Target, a VOC domain-containing protein from Tumebacillus (possibly one domain of it): MAQKTKFKGAIPLIMVEDLDAAMTFYTEKLGFNVAFVSEWEYNGVERDGVQLHLGKDKANPVTPHGVHLYFHVESVDALREEFLASGAITEEVKVVDQPYGNRELYVSDPFGYQIGFYE

Starting binder, a nanobody of 125 residues: QVQLVESGGGVVQTGDSLMLSCTVSGHISGVFAVGWFRQTPRKQREFVAAIITKSGLKIYGNSVKGRFTVSRDNAKNMVYLRMNSLKPEDTAVYFCAVSFRKFVPVNDPDEYDYWGQGTQVTVSS

Here is the predicted structure of the unmutated complex.
Amino acid sequence: MAQKTKFKGAIPLIMVEDLDAAMTFYTEKLGFNVAFVSEWEYNGVERDGVQLHLGKDKANPVTPHGVHLYFHVESVDALREEFLASGAITEEVKVVDQPYGNRELYVSDPFGYQIGFYE
Amino acid sequence: QVQLVESGGGVVQTGDSLMLSCTVSGHISGVFAVGWFRQTPRKQREFVAAIITKSGLKIYGNSVKGRFTVSRDNAKNMVYLRMNSLKPEDTAVYFCAVSFRKFVPVNDPDEYDYWGQGTQVTVSS
Repeated sequence: MAQKTKFKGAIPLIMVEDLDAAMTFYTEKLGFNVAFVSEWEYNGVERDGVQLHLGKDKANPVTPHGVHLYFHVESVDALREEFLASGAITEEVKVVDQPYGNRELYVSDPFGYQIGFYE
Repeated sequence: QVQLVESGGGVVQTGDSLMLSCTVSGHISGVFAVGWFRQTPRKQREFVAAIITKSGLKIYGNSVKGRFTVSRDNAKNMVYLRMNSLKPEDTAVYFCAVSFRKFVPVNDPDEYDYWGQGTQVTVSS
């Protein structure tokens, strides 16, 4: 009587060299809210129920080669205007119309991660 | 075993600034976070701000971002809430609270272990 368990969600975790600065960037520039903080150098942010976890890696944070974070949003145009106003991006950062049909916006964090958004 | 006393509340006008203070005393070794909450007569306790004692990280509720600032004076064991650009909607009883927990959902009042008695802030139009 084998029954496969159901997946209930996934939460990305990125490792950064300066956790406090990352918390500031994601909350002040990208509009996330703090979900939790911990003594173990492991914190969480969320926006609209979408979670991102941040951990401190002082040695050398590793961005997985070939793995990207993409967040599904209602409007990348509206998000671009928000990010211009907060200073997360500059005017040279444009929405990209991909040949496979997605409209995408990319933001670089100060720790070397590219964060993608699509509608 | 921890005592918290808020002060600095009062009646002010829309657009004014006010600074609240929270004195934290007693067995305070191990306090992880100090939070500010506010409550209206509807008894909904709303997260306002928090400061993490070890890192100094400051966290704000959405309704006060850009207007309020939390800070700490370690020498006096005091935490402050500076409230700028006050609106009638900021009228509430303001509470400070401390958490000794090592994992804190900062906006959840149930995660705070000790509370002050509160100080009234009233913002008239």

The site is a stretch of target strand from Asn33 to Ser38, the following loop with Glu39 and Trp40, and a nearby helix carrying Met23. The nanobody's CDR3 lies along the strand, with backbone hydrogen bonds from Lys102 to target Glu39 and from Val104 to target Val37. CDR1 and CDR2 add side-chain packing, and framework residues Asn62 and Lys65 hydrogen-bond to target Asn33.

Every structure and every effect on binding described here is a computer prediction, with nothing measured. Numbering runs sequentially along each chain, without an antibody scheme. Each variant is made from the baseline, the best design so far, and compared with it.

## Variant 1

What happens with F32M in CDR1, plus F103I and V104N in CDR3?

Result: Predicted affinity is lower, and the starting design remains the baseline. There, binder Phe32 rests on target Val37, Ser38 and Glu39, and Phe103 on Phe36, Ser38 and Trp40. The variant has no reliable pose. Removing both rings and making position 104 polar may leave too little hydrophobic surface.

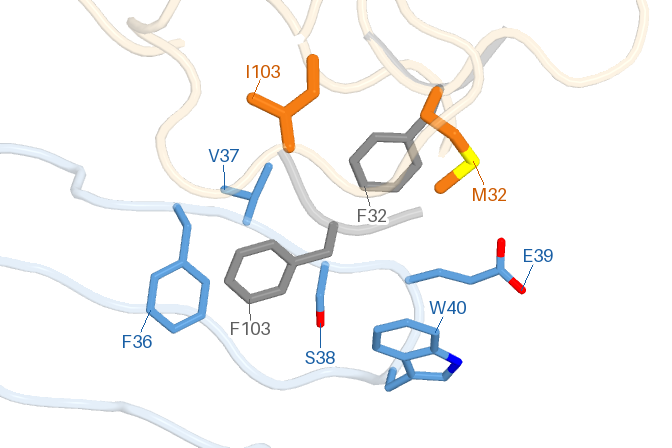
F32M and F103I laid onto the earlier pose near target Phe36 to Trp40, with old side chains gray, new ones orange and target residues blue. Here and below, any dashes link polar atoms that lie close in one sampled model; a bond that most other predictions lack is treated as absent in the text.

## Variant 2

How does the binder fare with F32L and P105Y?

Result: The modelled interface improves, and both replacements carry forward. Leu32 keeps target Ser38 and Glu39 but loses its packing on Val37. Where Pro105 only grazes the strand, Tyr105 lies against target Phe36. Binder Phe103 now reaches Tyr42, while Val106 packs on Val37 and forms a backbone hydrogen bond with Ala35. Removing the rigid proline plausibly lets CDR3 pair further along the strand.

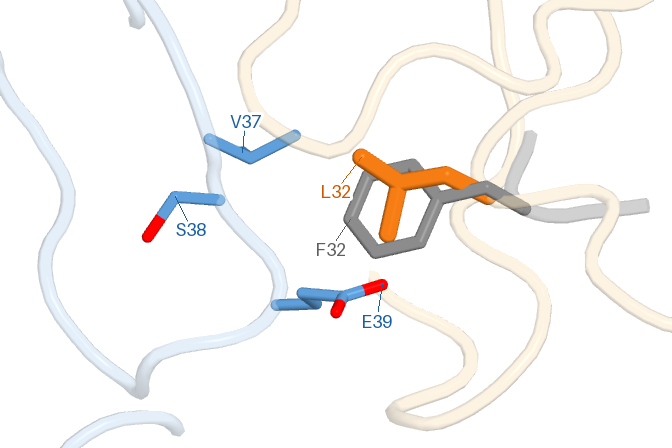
F32L beside target Val37, Ser38 and Glu39.

## Variant 3

What do F103L and D110S do in CDR3?

Result: This variant scores above the baseline and replaces it. Leu103 still covers target Phe36, Ser38 and Trp40 but falls short of Tyr42, and binder Val106 loses its packing on Val37. Position 110 has no lasting contact before or after, so the contacts do not explain the gain.

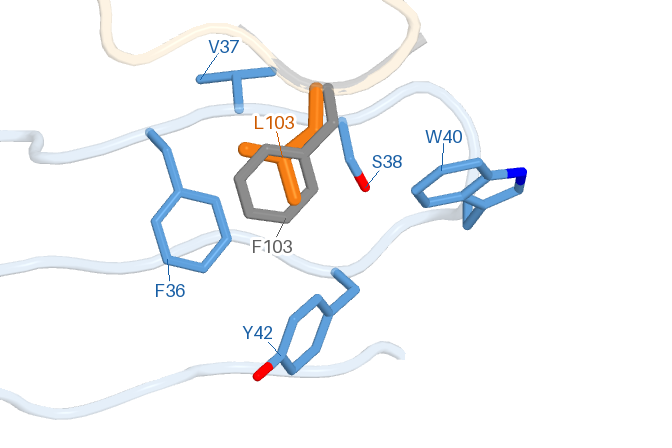
F103L among target Phe36, Ser38, Trp40 and Tyr42.

## Variant 4

What follows from Y105M and V106K?

Result: The binder is predicted to bind far worse, so the baseline stays. Tyr105 on target Phe36, and Val106 against Val34 and bonded to the Ala35 backbone, give way to a complex that cannot be placed with confidence. A charged lysine probably suits this nonpolar stretch poorly, though the lost ring may matter too.

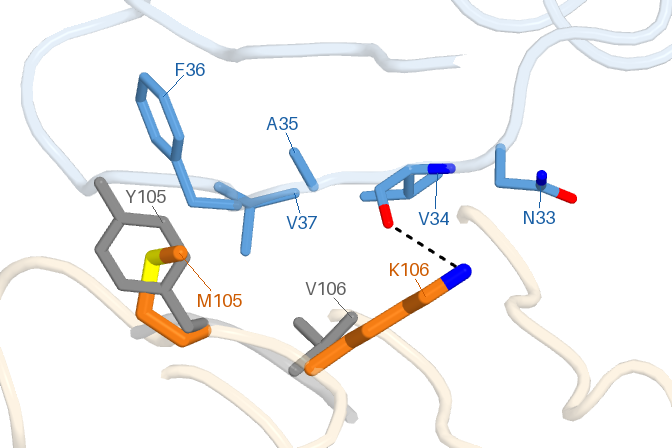
V106K and Y105M along target Asn33 to Val37.

## Variant 5

What is the effect of I59L in CDR2 with K102T in CDR3?

Result: Predicted affinity is much lower, and neither is kept. The binder adopts a different pose, with position 59 moving from target Val34 to Phe36 and Ser38. Lys102 lies against target Glu39 and Trp40 and bonds to the Glu39 backbone, whereas the short Thr102 makes no stable contact.

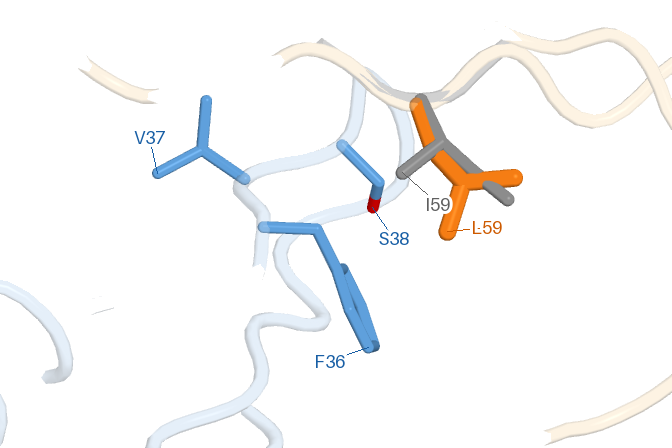
I59L near target Phe36, Val37 and Ser38, with the old binder laid onto the new pose.

## Variant 6

How do L32Y and V104R affect the design?

Result: The modelled interface deteriorates sharply, leaving the baseline unchanged. Leu32 only brushes target Val37 and Glu39 in the baseline, while Val104 pairs with the Val37 backbone. The variant yields no dependable pose. Valine favors strand geometry, which a long, charged arginine may disturb, but the tyrosine could share the blame.

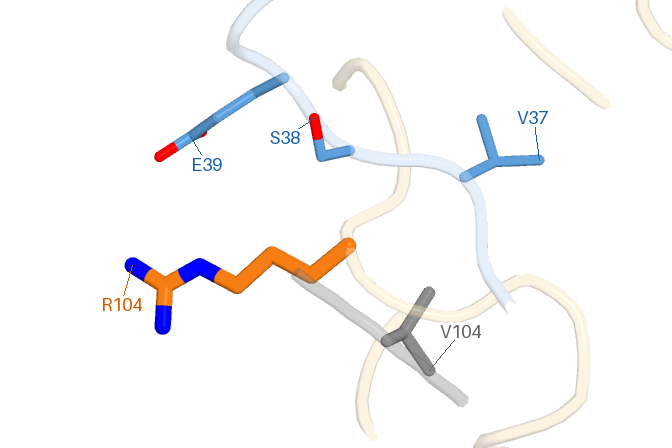
V104R beside target Val37, Ser38 and Glu39.

## Variant 7

What comes of I28T and L32F, both in CDR1?

Result: Predicted affinity is about the same, and the baseline is retained. Phe32 restores packing on target Val37, Ser38 and Glu39, while position 28 has no persistent contact either way. The extra packing brings no net benefit in this pairing.

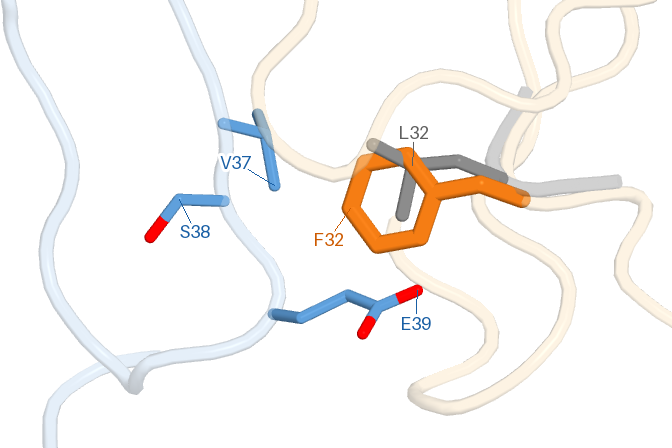
L32F next to target Val37, Ser38 and Glu39.

## Variant 8

What about L32V together with S55R in CDR2?

Result: The variant scores below the baseline and is dropped. Val32 packs on target Glu39, and Arg55 forms a salt bridge with Asp20 in the helix, which Ser55 only skims. The contacts offer no clear cause, although an exposed salt bridge often adds little because water competes for both charges.

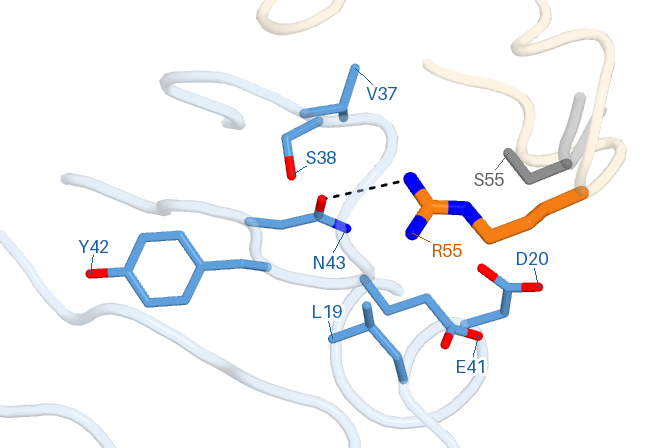
S55R with target Asp20 and nearby Leu19, Tyr42 and Asn43.

## Variant 9

How does the combination of K54Y, L103M and V104W perform?

Result: It is predicted to bind much worse and is set aside. Lys54 has no regular contact to lose, but Leu103 covers target Phe36, Ser38 and Trp40, and Val104 pairs with Val37. No trustworthy pose emerges. Each replacement of Val104 has coincided with this problem, suggesting a restrictive position, though none is tested alone.

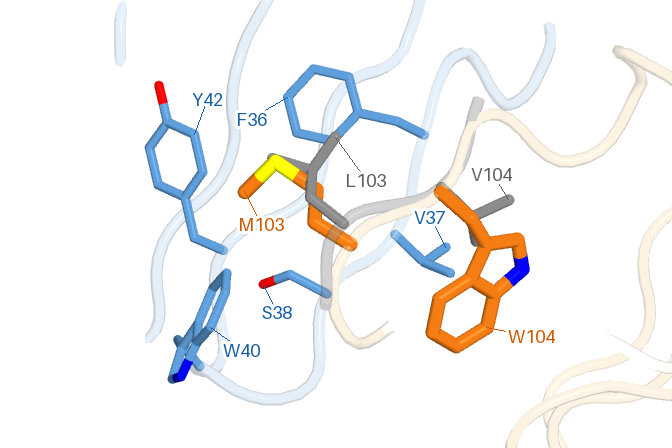
L103M and V104W near target Phe36, Val37, Trp40 and Tyr42.

## Variant 10

What happens when L32F and A33L in CDR1 accompany L103F?

Result: Predicted affinity is higher, and all three enter the baseline. Phe32 packs on target Val37, Ser38 and Glu39, and Phe103 again extends to Tyr42. Leu33 lightly touches Val37, where Ala33 has no steady contact. Binder Leu57 gains packing on Asp20, and Lys65 gains hydrogen bonds to the backbones of target Thr27 and Phe32. Since L32F brings no net gain in variant 7, positions 33 and 103, or the combination, are likelier causes.

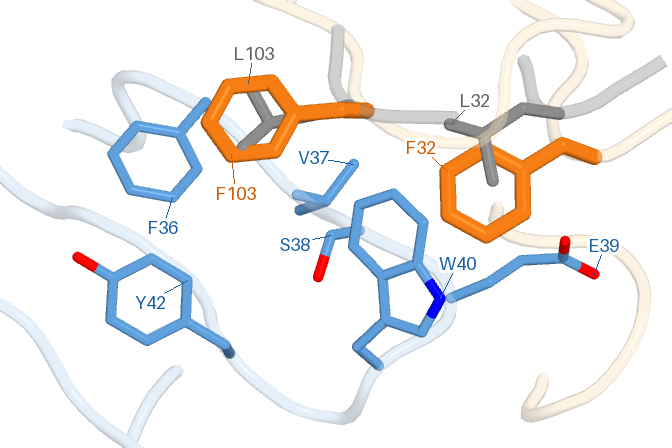
L103F and L32F against target Phe36 to Trp40 and Tyr42.

## Variant 11

What do L57I, F103W and Y105F change?

Result: The modelled interface deteriorates, and the baseline stands. Trp103 and Phe105 meet the same target residues as their predecessors. Ile57 keeps Asp20 but trades Met23 for Leu19, and binder Leu33 and Ile59 gain packing on Val37. Losing Met23 may matter, but the contacts do not settle the cause.

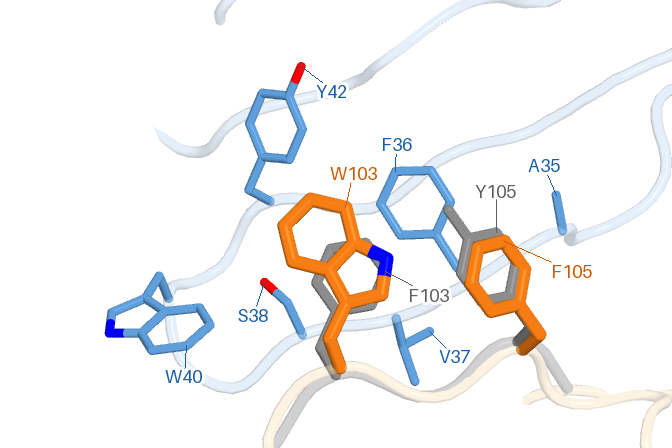
F103W and Y105F near target Phe36, Ser38, Trp40 and Tyr42.

## Variant 12

Where do L57H, F103N and Y105W leave the design?

Result: It is predicted to bind worse, so none is adopted. His57 hydrogen-bonds to target Asp20 but leaves Met23, and Asn103 retains only Ser38. Trp105 spreads from Phe36 onto Ala35 and Gln51, and binder Ile59 gains Val37, while Lys65 loses its bond to Asn33. A small polar residue at 103 probably covers the target's aromatic rings poorly.

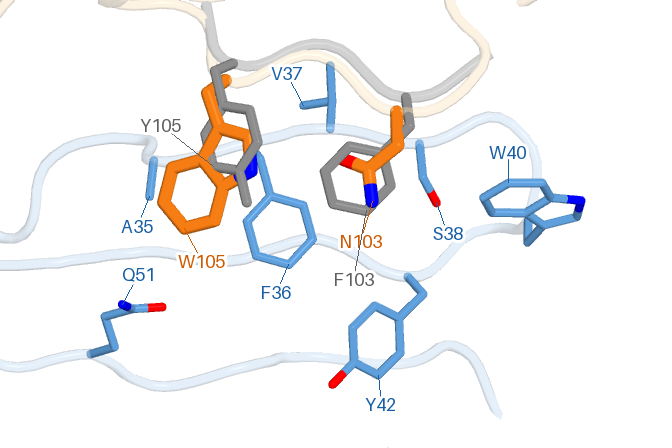
F103N and Y105W with target Ala35, Phe36, Ser38, Trp40, Tyr42 and Gln51.

## Variant 13

What is the outcome of F32G, K102E and Y105L?

Result: The variant scores far below the baseline and is discarded. It has no credible pose. The replacements remove the rings that lie on target Val37 to Glu39 and on Phe36, and Glu102 would put a negative charge beside target Glu39. Repulsion and lost packing could both contribute.

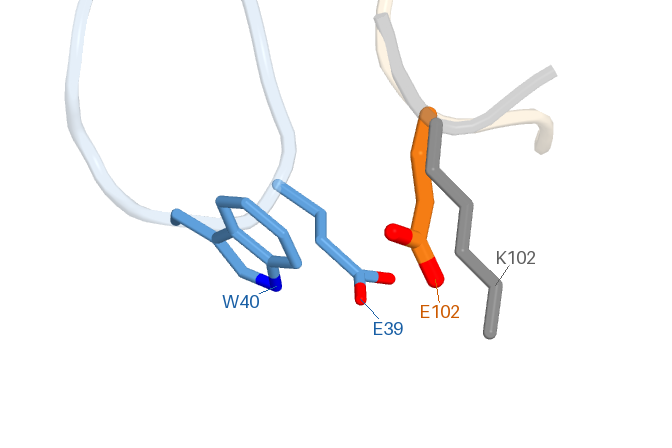
K102E beside target Glu39 and Trp40.

## Variant 14

How does the binder respond to L33A, K58Q and F103I?

Result: Predicted affinity is lower, and the baseline holds. Ile103 keeps target Phe36, Ser38 and Trp40 but misses Tyr42. Ala33 loses the light touch on Val37, and position 58 has no steady contact in either form. The Leu57 and Lys65 contacts gained in variant 10 disappear, hinting that Leu33, Phe103 or both help seat the whole binder.

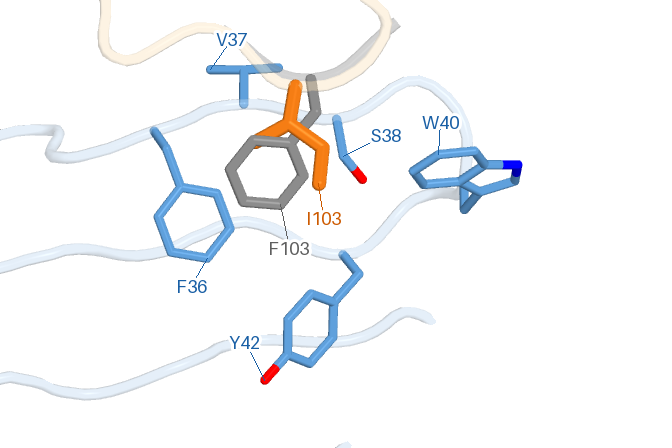
F103I among target Phe36, Ser38, Trp40 and Tyr42.

## Variant 15

What do V31I, R101G and F103P produce?

Result: The modelled interface deteriorates greatly, and they are not kept. Positions 31 and 101 make no lasting contact before or after. Pro103 retains target Ser38 and Trp40 but loses Phe36 and Tyr42. Binder Lys102 loses its backbone bond to Glu39, and Lys65 its bonds to target Phe32 and Asn33. Proline and a flexible glycine flanking Lys102 may distort the strand pairing.

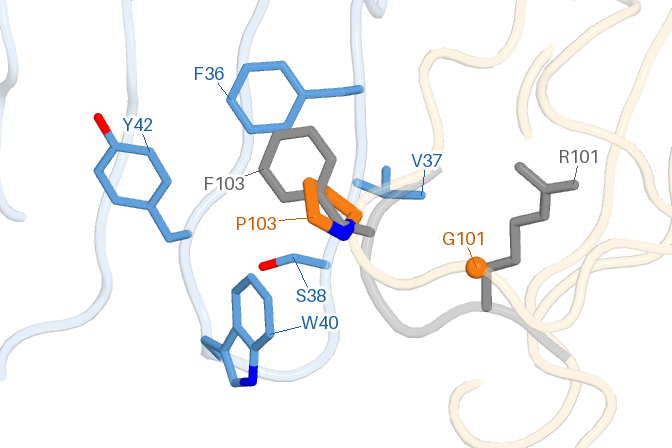
F103P and R101G near target Phe36, Ser38, Trp40 and Tyr42.

## Variant 16

What is the effect of L33E with I52R in CDR2?

Result: This pair scores below the baseline, which stays. Glu33 still grazes target Val37, and Arg52 packs on it as Ile52 does. With the same contacts, the likely cost is placing charges against a hydrophobic side chain.

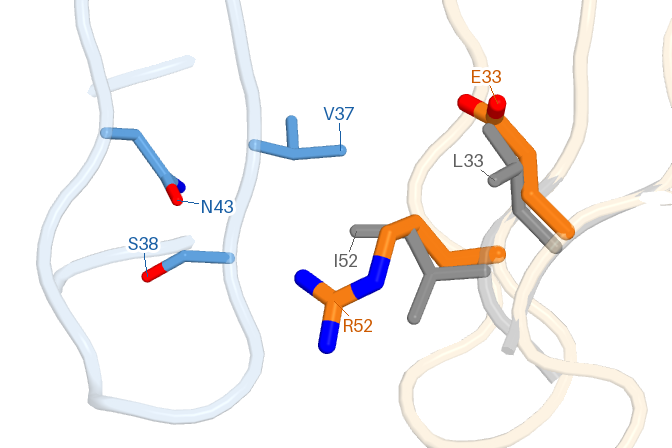
I52R and L33E near target Val37, Ser38 and Asn43.

## Variant 17

How do I52M, I59V and K102M fare?

Result: Predicted affinity is far lower, and the baseline is unchanged. Met52 stays on target Val37 and Val59 on Val34, while Met102 preserves the backbone bond to Glu39 and the packing on Glu39 and Trp40. Binder Leu33 gains packing on Val37, and Lys65 loses its bond to Asn33. These shifts hardly explain so large a drop, but losing the positive charge near Glu39 may contribute.

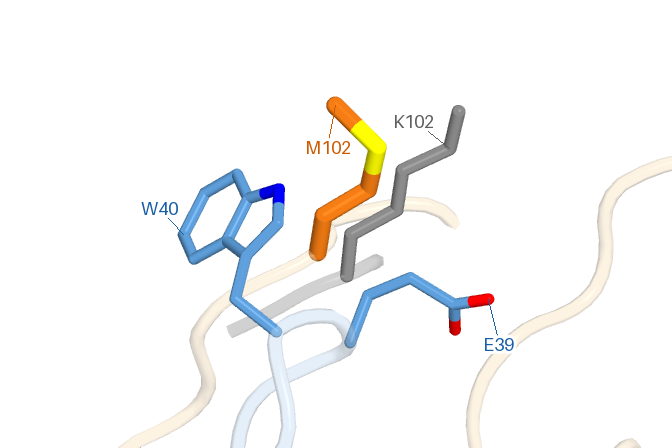
K102M next to target Glu39 and Trp40.

## The design and its target

The best design overall is variant 10: QVQLVESGGGVVQTGDSLMLSCTVSGHISGVFLVGWFRQTPRKQREFVAAIITKSGLKIYGNSVKGRFTVSRDNAKNMVYLRMNSLKPEDTAVYFCAVSFRKFVYVNDPSEYDYWGQGTQVTVSS

It differs from the start by A33L, P105Y and D110S and is predicted to bind far better, although its modelled interface is only moderately confident.

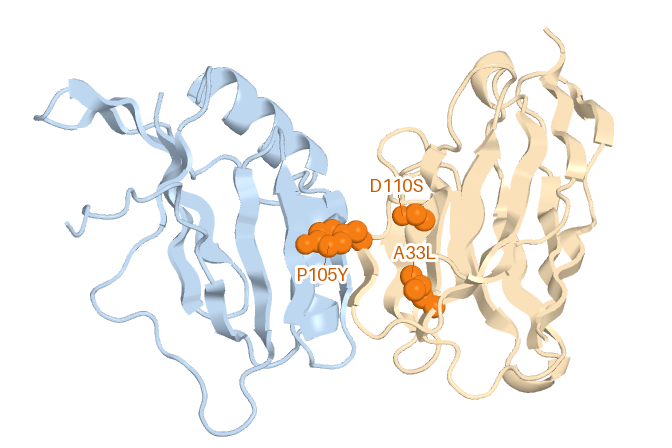
The whole final complex, with the target pale blue, the binder pale orange and side chains that differ from the start as orange spheres.

The predictions favor a CDR3 that pairs with the target strand, through backbone bonds from Lys102 to Glu39, Val104 to Val37 and Val106 to Ala35. They favor a long, positive side chain at 102 and valines at 104 and 106. Position 103 suits a hydrophobic residue over target Phe36 and Trp40: leucine serves, and phenylalanine also reaches Tyr42. Tyrosine is favored at 105, against Phe36.

Around this core, the models prefer nonpolar residues: binder Phe32 (or leucine), Leu33 and Ile52 near target Val37, Leu57 on Met23, and Ile59 on Val34. Hydrogen bonds complete the edges, from Ser55 to target Asp20, from Asn62 and Lys65 to Asn33, and from Lys65 to the neighboring target backbone.

The predictions argue against replacing Lys102 or Val104, putting proline or a small polar residue at 103, and placing charges against target Val34 or Val37. Because every variant combines replacements, these preferences for single positions remain inferences.